Engineer: The target is a GIY-YIG domain-containing protein from Flavobacteriaceae: MIQNPVFTIKKFDFDSSLVDEFNNIHYVKDLWPIVYILSDGNVNEAYIGETTDAYARMSSHLKNNIKNKLTAIHLISSEKFNKSATLDIESNLIKYISGDGQYKLINGNIGLV

The starting Fv, numbered sequentially along each chain, is: VH: EVQLEQSGAELMKPGASVKISCKATGYTFTNNPIEWIKQRPGHSLEWIGEIFPKDGESYYNEKVKGKVTFTADASSNTAYMQLSSLTSEDSAVYYCARLSFKDDYWGQGTTLTVSS VL: DIELTQSPATLSVTPGDSVSLSCRASQSISSLLHWYQQKSHESPRLLIKYAKRLISGIPSRFSGSGSGTDFTLSINSVETEDFGVYFCQQDYAFPLTFGGGTKLDIK

The predicted pose of the binder on its target:
């Protein structure tokens, strides 16, 4: 039974302004484990991941010519997160969104140049 | 406390292949990308690409397409760069680096000399 | 690719002088520009991140300014330990690129 608000979800535009936004987010600065969703509602594409360094990961995605076409990011955090929890949440989100069918996940299309 | 230790200098013949290693300590290896940078004598720094050790996701400078392959071994906390079909243009110092929000950490460099 | 043009190529000064080094990007890169110092036979040393943020342990005589396409590294009252080559690097898009460098020499 999960009824308390142990999660924080923050949405940002996915662009170069994130550097300034991340300076104001203490769990990003503290390298806390997080889950994130990159998305674009115009083409219904999404990418789901987890990281303990949101800056490094988002900076790479913003420079990537496939993922930098996505326009929004949701950062999901909790003081109860650890590496195991974020991996489990990432895996379950991938299964849920794949089964839902509203968004095409691009998680398997990266790394080709 | 973060340290990147690179393999030693290499002297190679044209046409050969070489594999340069970069061992990371003092942080969680799988959380951050490793950048690879080339510097020829008298030239500026040239970004070769990056690898995320968690899943092997890699991005390469188009100028090195077909020349360079990145790998990473999470069990040994080591990233690797392989250069193939070596020419004299590959003679350079090669750095691995971890670039972060707050600070950068650079390996000591690996000198590659390719001569006939 | 985003080109970074550094000027001057060489700058000769006397210790105690104040100097400014220029880096110009071929397109807007917001504030995603970093400054490095490199001395002979050493790895690059990060001085400033995001155009203006001085890195911990770097002397306060170093400062950065600019955004968009025009960026400046300033050194107030140069010391003998400051001589070397200075590079700018953009962190806006792959491929990451570096400027050609400015060599700071003793006059």
């Amino acid at each position: 039974m999960i009824q308390n608000p142990v999660f924080t979800i923050k949405k940002f535009d996915f662009d170069s302004s994130l550097v300034d936004e991340f300076n104001n987010i203490h769990y990003v600065k503290d390298l806390w484990p997080i889950v994130y969703i990159l998305s674009d509602g115009n083409v219904n594409e999404a990418y789901i991941g987890e990281t303990t360094d949101a800056y490094a990961r988002m900076s790479s995605h913003l420079k990537n010519n496939i993922k930098n076409k996505l326009t929004a990011i949701h950062l999901i955090s909790s003081e109860k997160f650890n590496k195991s929890a974020t991996l489990d949440i990432e895996s379950n989100l991938i299964k849920y969104i794949s089964g839902d069918g509203q968004y095409k996940l691009i998680n398997g299309n990266i790394g080709l140049v | 406390e973060v340290q990147l230790e690179q393999s030693g200098a290499e002297l190679m013949k044209p046409g050969a292949s070489v594999k340069i290693s970069c061992k990371a300590t003092g942080y969680t290896f799988t959380n951050n990308p490793i950048e690879w940078i080339k510097q020829r004598p008298g030239h500026s720094l040239e970004w070769i690409g990056e690898i995320f050790p968690k899943d092997g996701e890699s991005y390469y400078n188009e100028k090195v397409k077909g020349k360079v392959t990145f790998t990473a071994d999470a069990s040994s906390n080591t990233a690797y760069m392989q250069l193939s079909s070596l020419t004299s243009e590959d003679s350079a110092v090669y750095y691995c680096a971890r670039l972060s929000f707050k600070d950068d950490y650079w390996g000591q460099g690996t000198t590659l000399t390719v001569s006939s | 690719d985003i080109e970074l043009t550094q000027s001057p190529a060489t700058l000769s000064v006397t210790p105690g002088d104040s100097v400014s080094l220029s880096c110009r990007a071929s397109q807007s890169i917001s504030s995603l520009l970093h400054w490095y110092q490199q001395k002979s036979h050493e790895s690059p040393r990060l001085l400033i991140k995001y155009a203006k943020r001085l890195i911990s342990g770097i002397p306060s005589r170093f400062s950065g300014s600019g955004s968009g396409t025009d960026f400046t590294l300033s050194i107030n009252s140069v010391e003998t330990e400051d001589f070397g080559v200075y590079f700018c690097q953009q962190d806006y898009a792959f491929p990451l690129t570096f400027g050609g460098g400015t060599k700071l020499d003793i006059k």

Analyst: Every structure and outcome here is predicted, and none is measured.

Engineer: What does VH S100F do in CDR-H3?

Analyst: It is predicted to be tolerated, leaving the reference unchanged. Serine only grazes target Y55, while phenylalanine packs against it. VH K54 loses its salt bridges to target E50 and E90, which may cancel the gain.

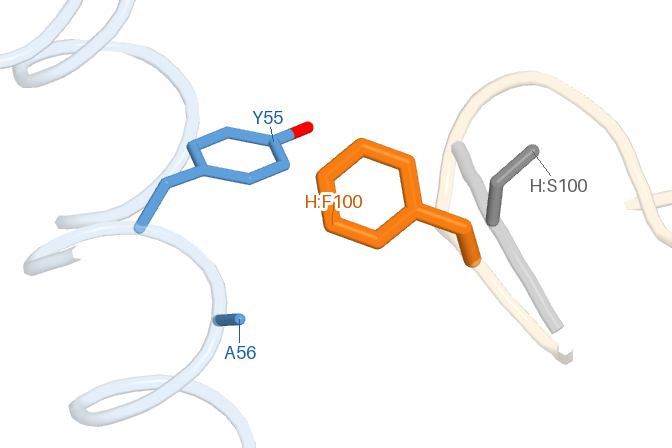
VH S100F beside target Y55 and A56, with the old side chain gray, the new one orange and target residues blue. Dashes in these pictures mark polar contacts in a single prediction; the text follows the consensus of the predictions, so the two can differ.

Engineer: And VH E57D in CDR-H2?

Analyst: It ranks about level and is not kept. The shorter acid gives up packing on target I110 but still pairs with target K67, so the charge may matter more than the length.

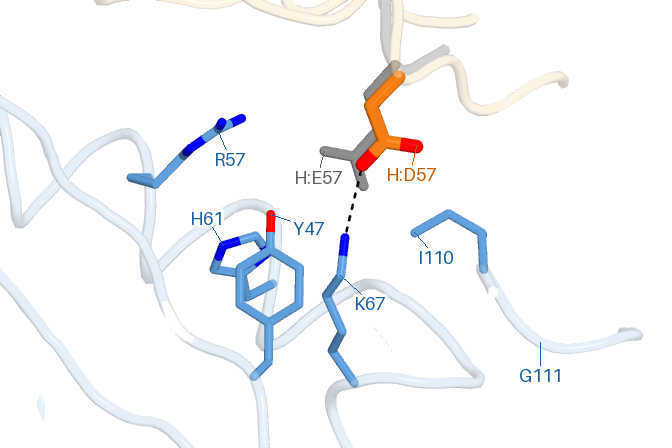
VH E57D near target K67 and I110.

Engineer: What about VH F52Y, in the same loop?

Analyst: This mutant ranks higher and becomes the reference. The ring stays against target R57 and leaves target S60, while VH N31 gains packing on target K83. The hydroxyl finds no steady partner, so the contacts hardly explain the gain.

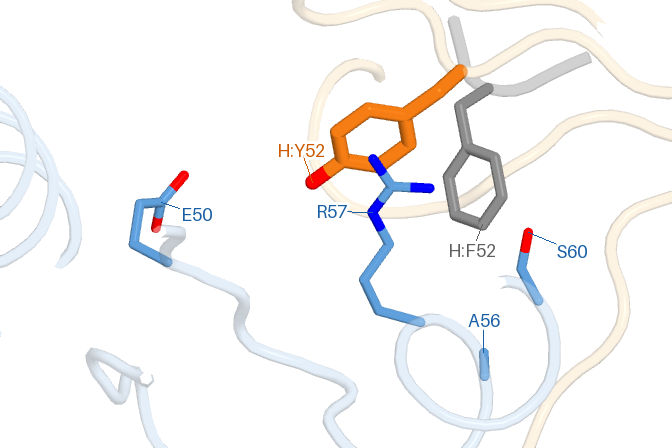
VH F52Y near target R57 and S60.

Engineer: How does VH F101Y fare in CDR-H3?

Analyst: It is computed to be neutral, and the reference stays. Tyrosine keeps the packing on target Y55 and turns a contact with target N23 into a hydrogen bond. VH N32 loses its bond to target D53, perhaps offsetting that.

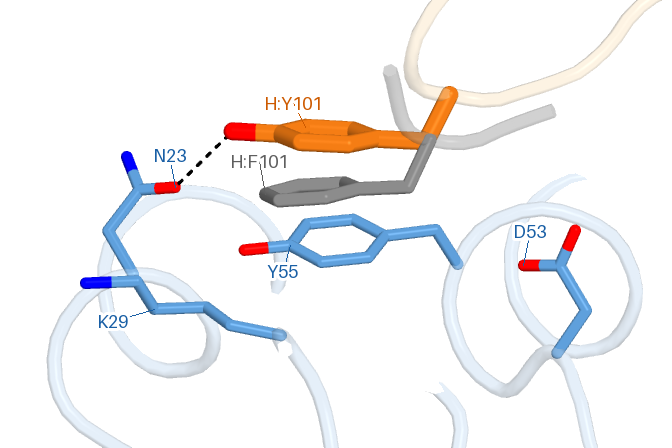
VH F101Y with target N23 and Y55.

Engineer: Suppose VH G56F, VH K102F and VL Y50R come together.

Analyst: They are predicted to be tolerated but are not carried forward. VH 56 has no steady contact either way. VH 102 trades a bond to the target K29 backbone for packing on target Y55, which VL 50 releases. The pose also shifts, blurring individual effects.

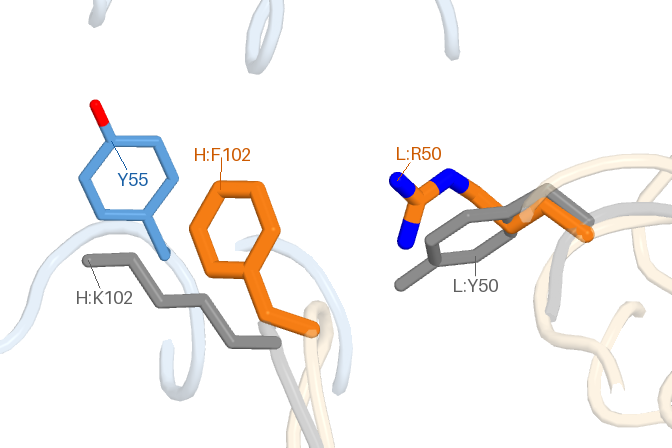
VH K102F and VL Y50R around target Y55.

Engineer: What of VH Y52F with VL L32F in CDR-L1?

Analyst: The pair ranks far lower, with no reliable pose. In the reference, VH Y52 rests on target R57 and VL L32 skims target S16, V19 and Y55. Undoing the earlier gain probably contributes, and the bulkier VL ring may not fit.

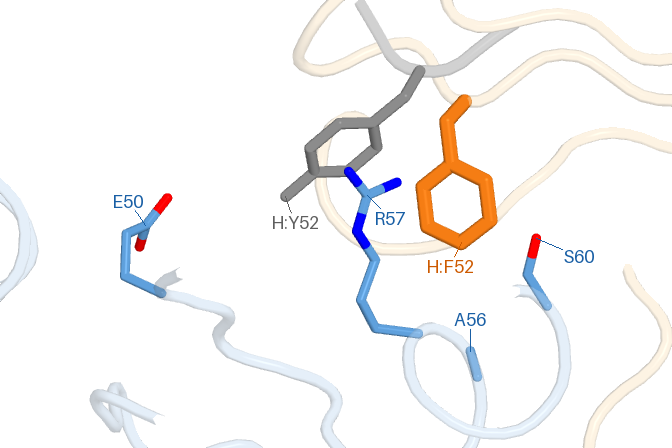
VH Y52F near target E50 and R57.

Engineer: And VH N31Q with VH P33L, both in CDR-H1?

Analyst: This is expected to be a stronger binder and becomes the reference. Asparagine hydrogen-bonds to target T52 and K83; the longer glutamine packs on both and bonds to target E50 and T86. Leucine reaches target R57, where proline had little contact, and VH Y52 now bonds to target E50. Extra reach plausibly helps, though neither edit is isolated.

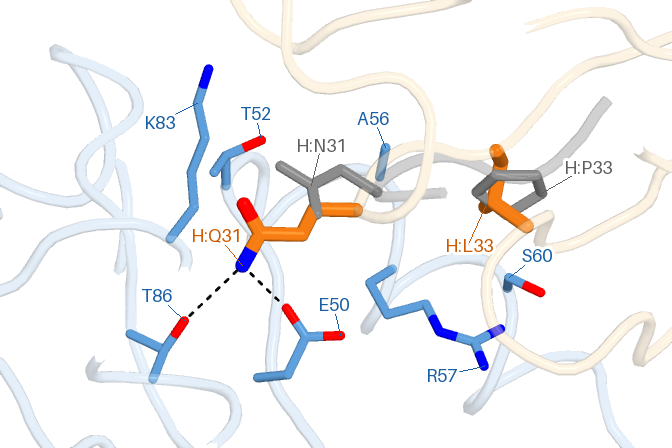
VH N31Q and P33L among target E50, R57, K83 and T86.

Engineer: What if VH F101Y accompanies VL F94Y in CDR-L3?

Analyst: That is computed to be unfavorable. Both rings keep their packing and add hydrogen bonds, to target N23 and S60 respectively, but VL D91 loses its salt bridge to target K63. The new bonds may not repay that loss.

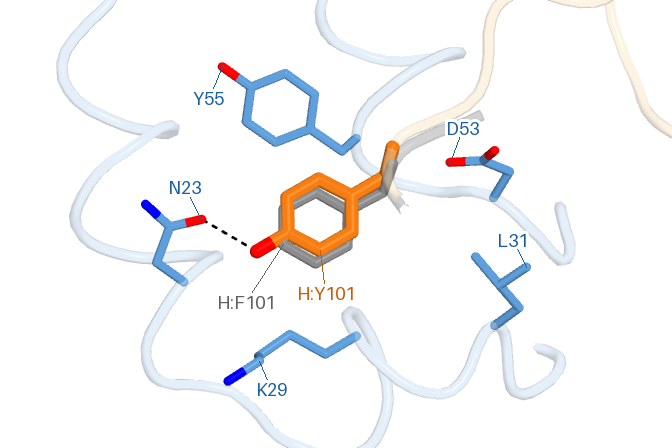
VH F101Y with target N23, K29 and Y55.

Engineer: How about VH Y52F, D55R and L99V?

Analyst: The mutant ranks far lower. Arginine gains a salt bridge to target E90, and VH 99 stays marginal, but phenylalanine cannot make tyrosine's hydrogen bonds to target E50. That is one possible cause among three edits.

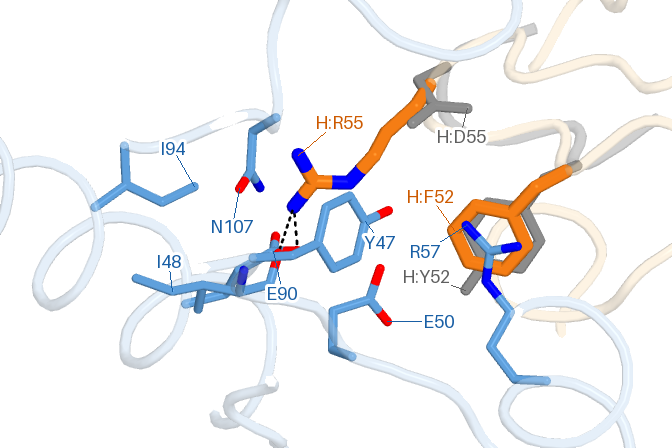
VH D55R and Y52F near target Y47, E50 and E90.

Engineer: And VH F101L with VL Y50K and F94T?

Analyst: They are predicted to be severely damaging, and no dependable pose emerges. The original rings cover target V19, K29, Y55 and K63, so replacing all three probably strips away too much packing surface.

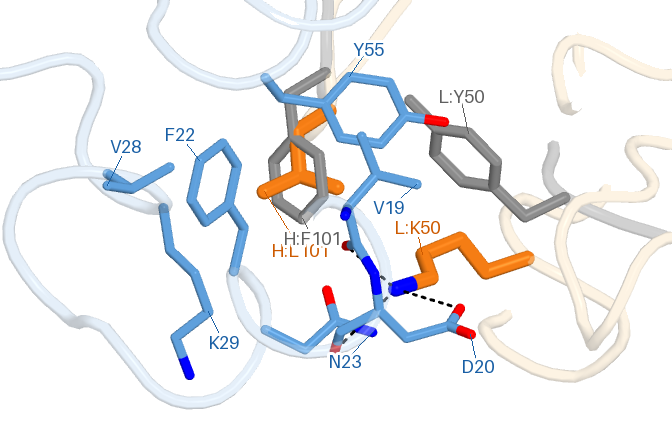
VH F101L and VL Y50K near target V19, K29 and Y55.

Engineer: What does VL D91N do in CDR-L3?

Analyst: It is expected to give a weaker binder. The salt bridge to target K63 becomes a hydrogen bond. Since the amide is nearly the acid's size, the negative charge appears to be what counts.

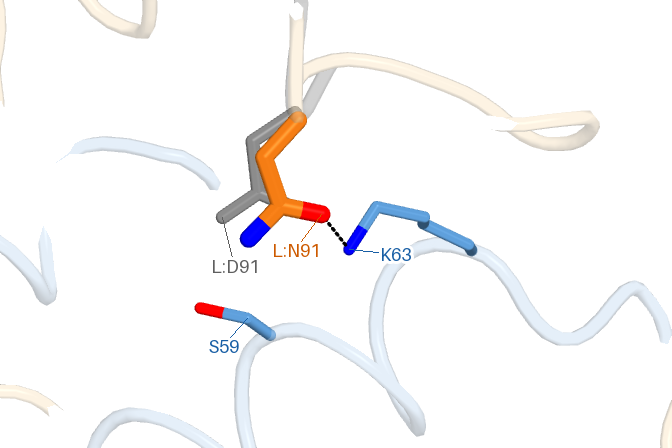
VL D91N beside target S59 and K63.

Engineer: What about VH L33F with VH F101Y?

Analyst: These rank far lower, without a trustworthy pose. The reference packs VH L33 on target R57 and VH F101 on target K29 and Y55. VH F101Y alone is neutral in an earlier background, so suspicion falls on the bulk at VH 33.

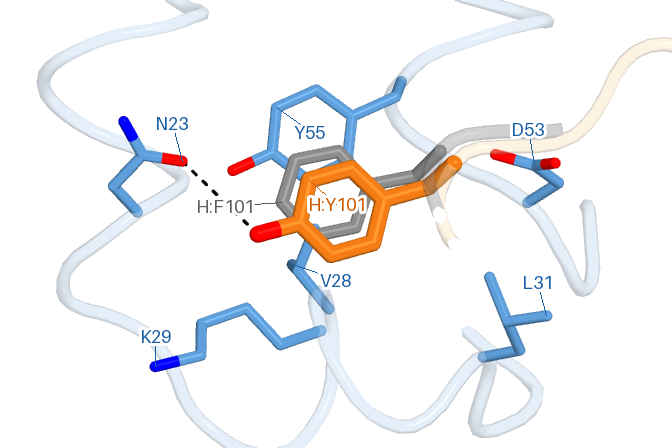
VH F101Y near target K29, D53 and Y55.

Engineer: And VH T28Q in CDR-H1 with VH S100I?

Analyst: The combination is computed to be unfavorable. Glutamine keeps the contact with target K83 and adds target T52. Isoleucine replaces serine's hydrogen bond to target D53 with nonpolar packing, probably a poor match for a carboxylate.

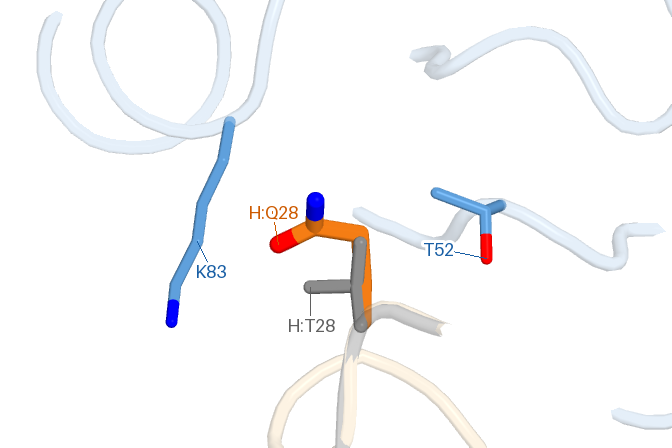
VH T28Q beside target T52 and K83.

Engineer: How do VH Q31E and K102Q fare?

Analyst: They rank lower. Glutamate pairs with target K83 but gives up glutamine's bonds to target E50, T51 and T86, perhaps because the two acids repel. VH 102 also loses its salt bridge to target D30, so either edit could be responsible.

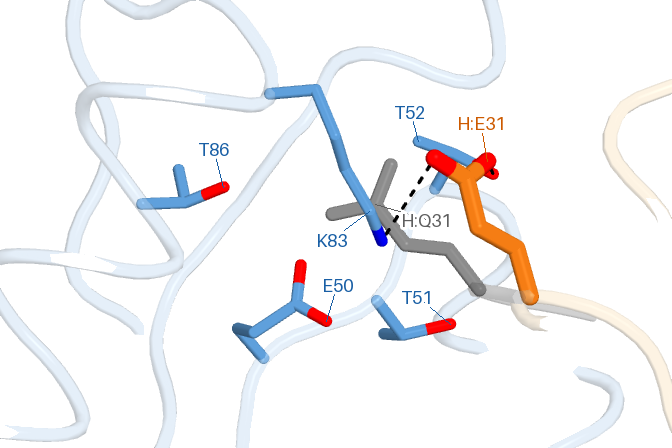
VH Q31E among target E50, K83 and T86.

Engineer: What happens with VH Y52L, R98L and F101I?

Analyst: A much weaker binder is expected, and its pose is uncertain. VH R98 only brushes the target in the reference, whereas the rings lie on target R57 and Y55. Branched aliphatic side chains may substitute poorly for those flat faces.

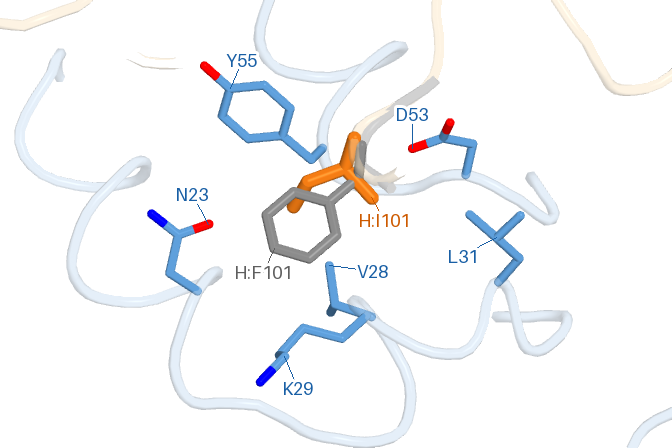
VH F101I near target K29 and Y55.

Engineer: And VH L99E with VL D91N and F94I?

Analyst: This set is computed to be strongly unfavorable. Isoleucine still packs on target K63, but the salt bridge to that lysine goes, a loss that already seems costly alone. Glutamate puts an acid where leucine grazed target D53, and VH Q31 lets go of target E50.

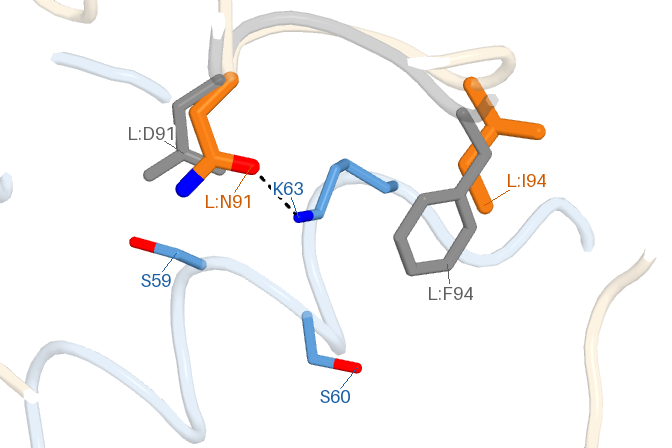
VL D91N and F94I near target S60 and K63.

Engineer: What about VH Y52W and F101Y with VL Y50N?

Analyst: Together they are predicted to be advantageous, making this the reference. Tryptophan drops the bonds to target E50 but spreads across target T51 as well as R57. VH Y101 adds a bond to target N23, and VL N50 hydrogen-bonds to target Y55 while retaining packing there. Broader packing and new polar contacts may both help, but no single edit can take the credit.

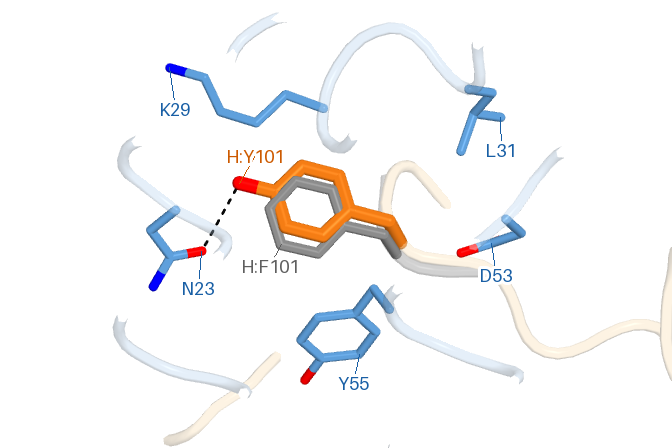
VH F101Y with target N23, K29, D53 and Y55.

Engineer: And VH L33F with VH L99P?

Analyst: That mutant ranks far lower. Both leucines touch the target only lightly. Phenylalanine gains packing on target S60, but VH W52 leaves target T51 and VH Q31 loses its bond to target T86. The ring may crowd its neighbors, or proline may distort CDR-H3.

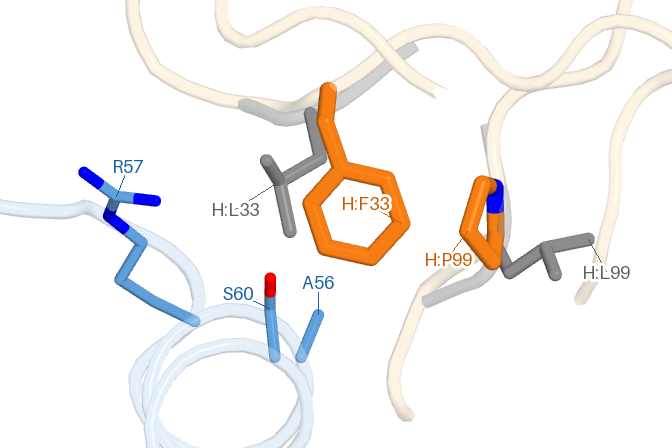
VH L33F and L99P near target A56, R57 and S60.

Engineer: Which design is best overall?

Analyst: The one carrying VH N31Q, P33L, F52W and F101Y with VL Y50N. It ranks far higher than the start, with moderate confidence in its predicted interface: VH: EVQLEQSGAELMKPGASVKISCKATGYTFTQNLIEWIKQRPGHSLEWIGEIWPKDGESYYNEKVKGKVTFTADASSNTAYMQLSSLTSEDSAVYYCARLSYKDDYWGQGTTLTVSS VL: DIELTQSPATLSVTPGDSVSLSCRASQSISSLLHWYQQKSHESPRLLIKNAKRLISGIPSRFSGSGSGTDFTLSINSVETEDFGVYFCQQDYAFPLTFGGGTKLDIK

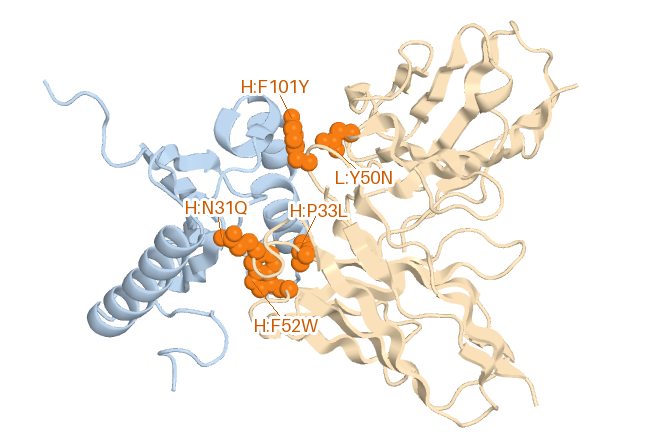
The final complex, with the target pale blue, the binder pale orange and side chains that differ from the start as orange spheres.

Engineer: What does this target want from a binder?

Analyst: The predictions favor an acid at VL 91 for target K63, glutamine at VH 31 reaching target E50 and T86, and tyrosine or tryptophan at VH 52 against target R57. They also favor a ring at VH 101 on target K29 and Y55, serine at VH 100 for target D53, leucine at VH 33 and phenylalanine at VL 94. They argue against neutralizing VL D91 and, from combined edits only, against removing several interface rings at once, placing phenylalanine at VH 33 or replacing VH L99.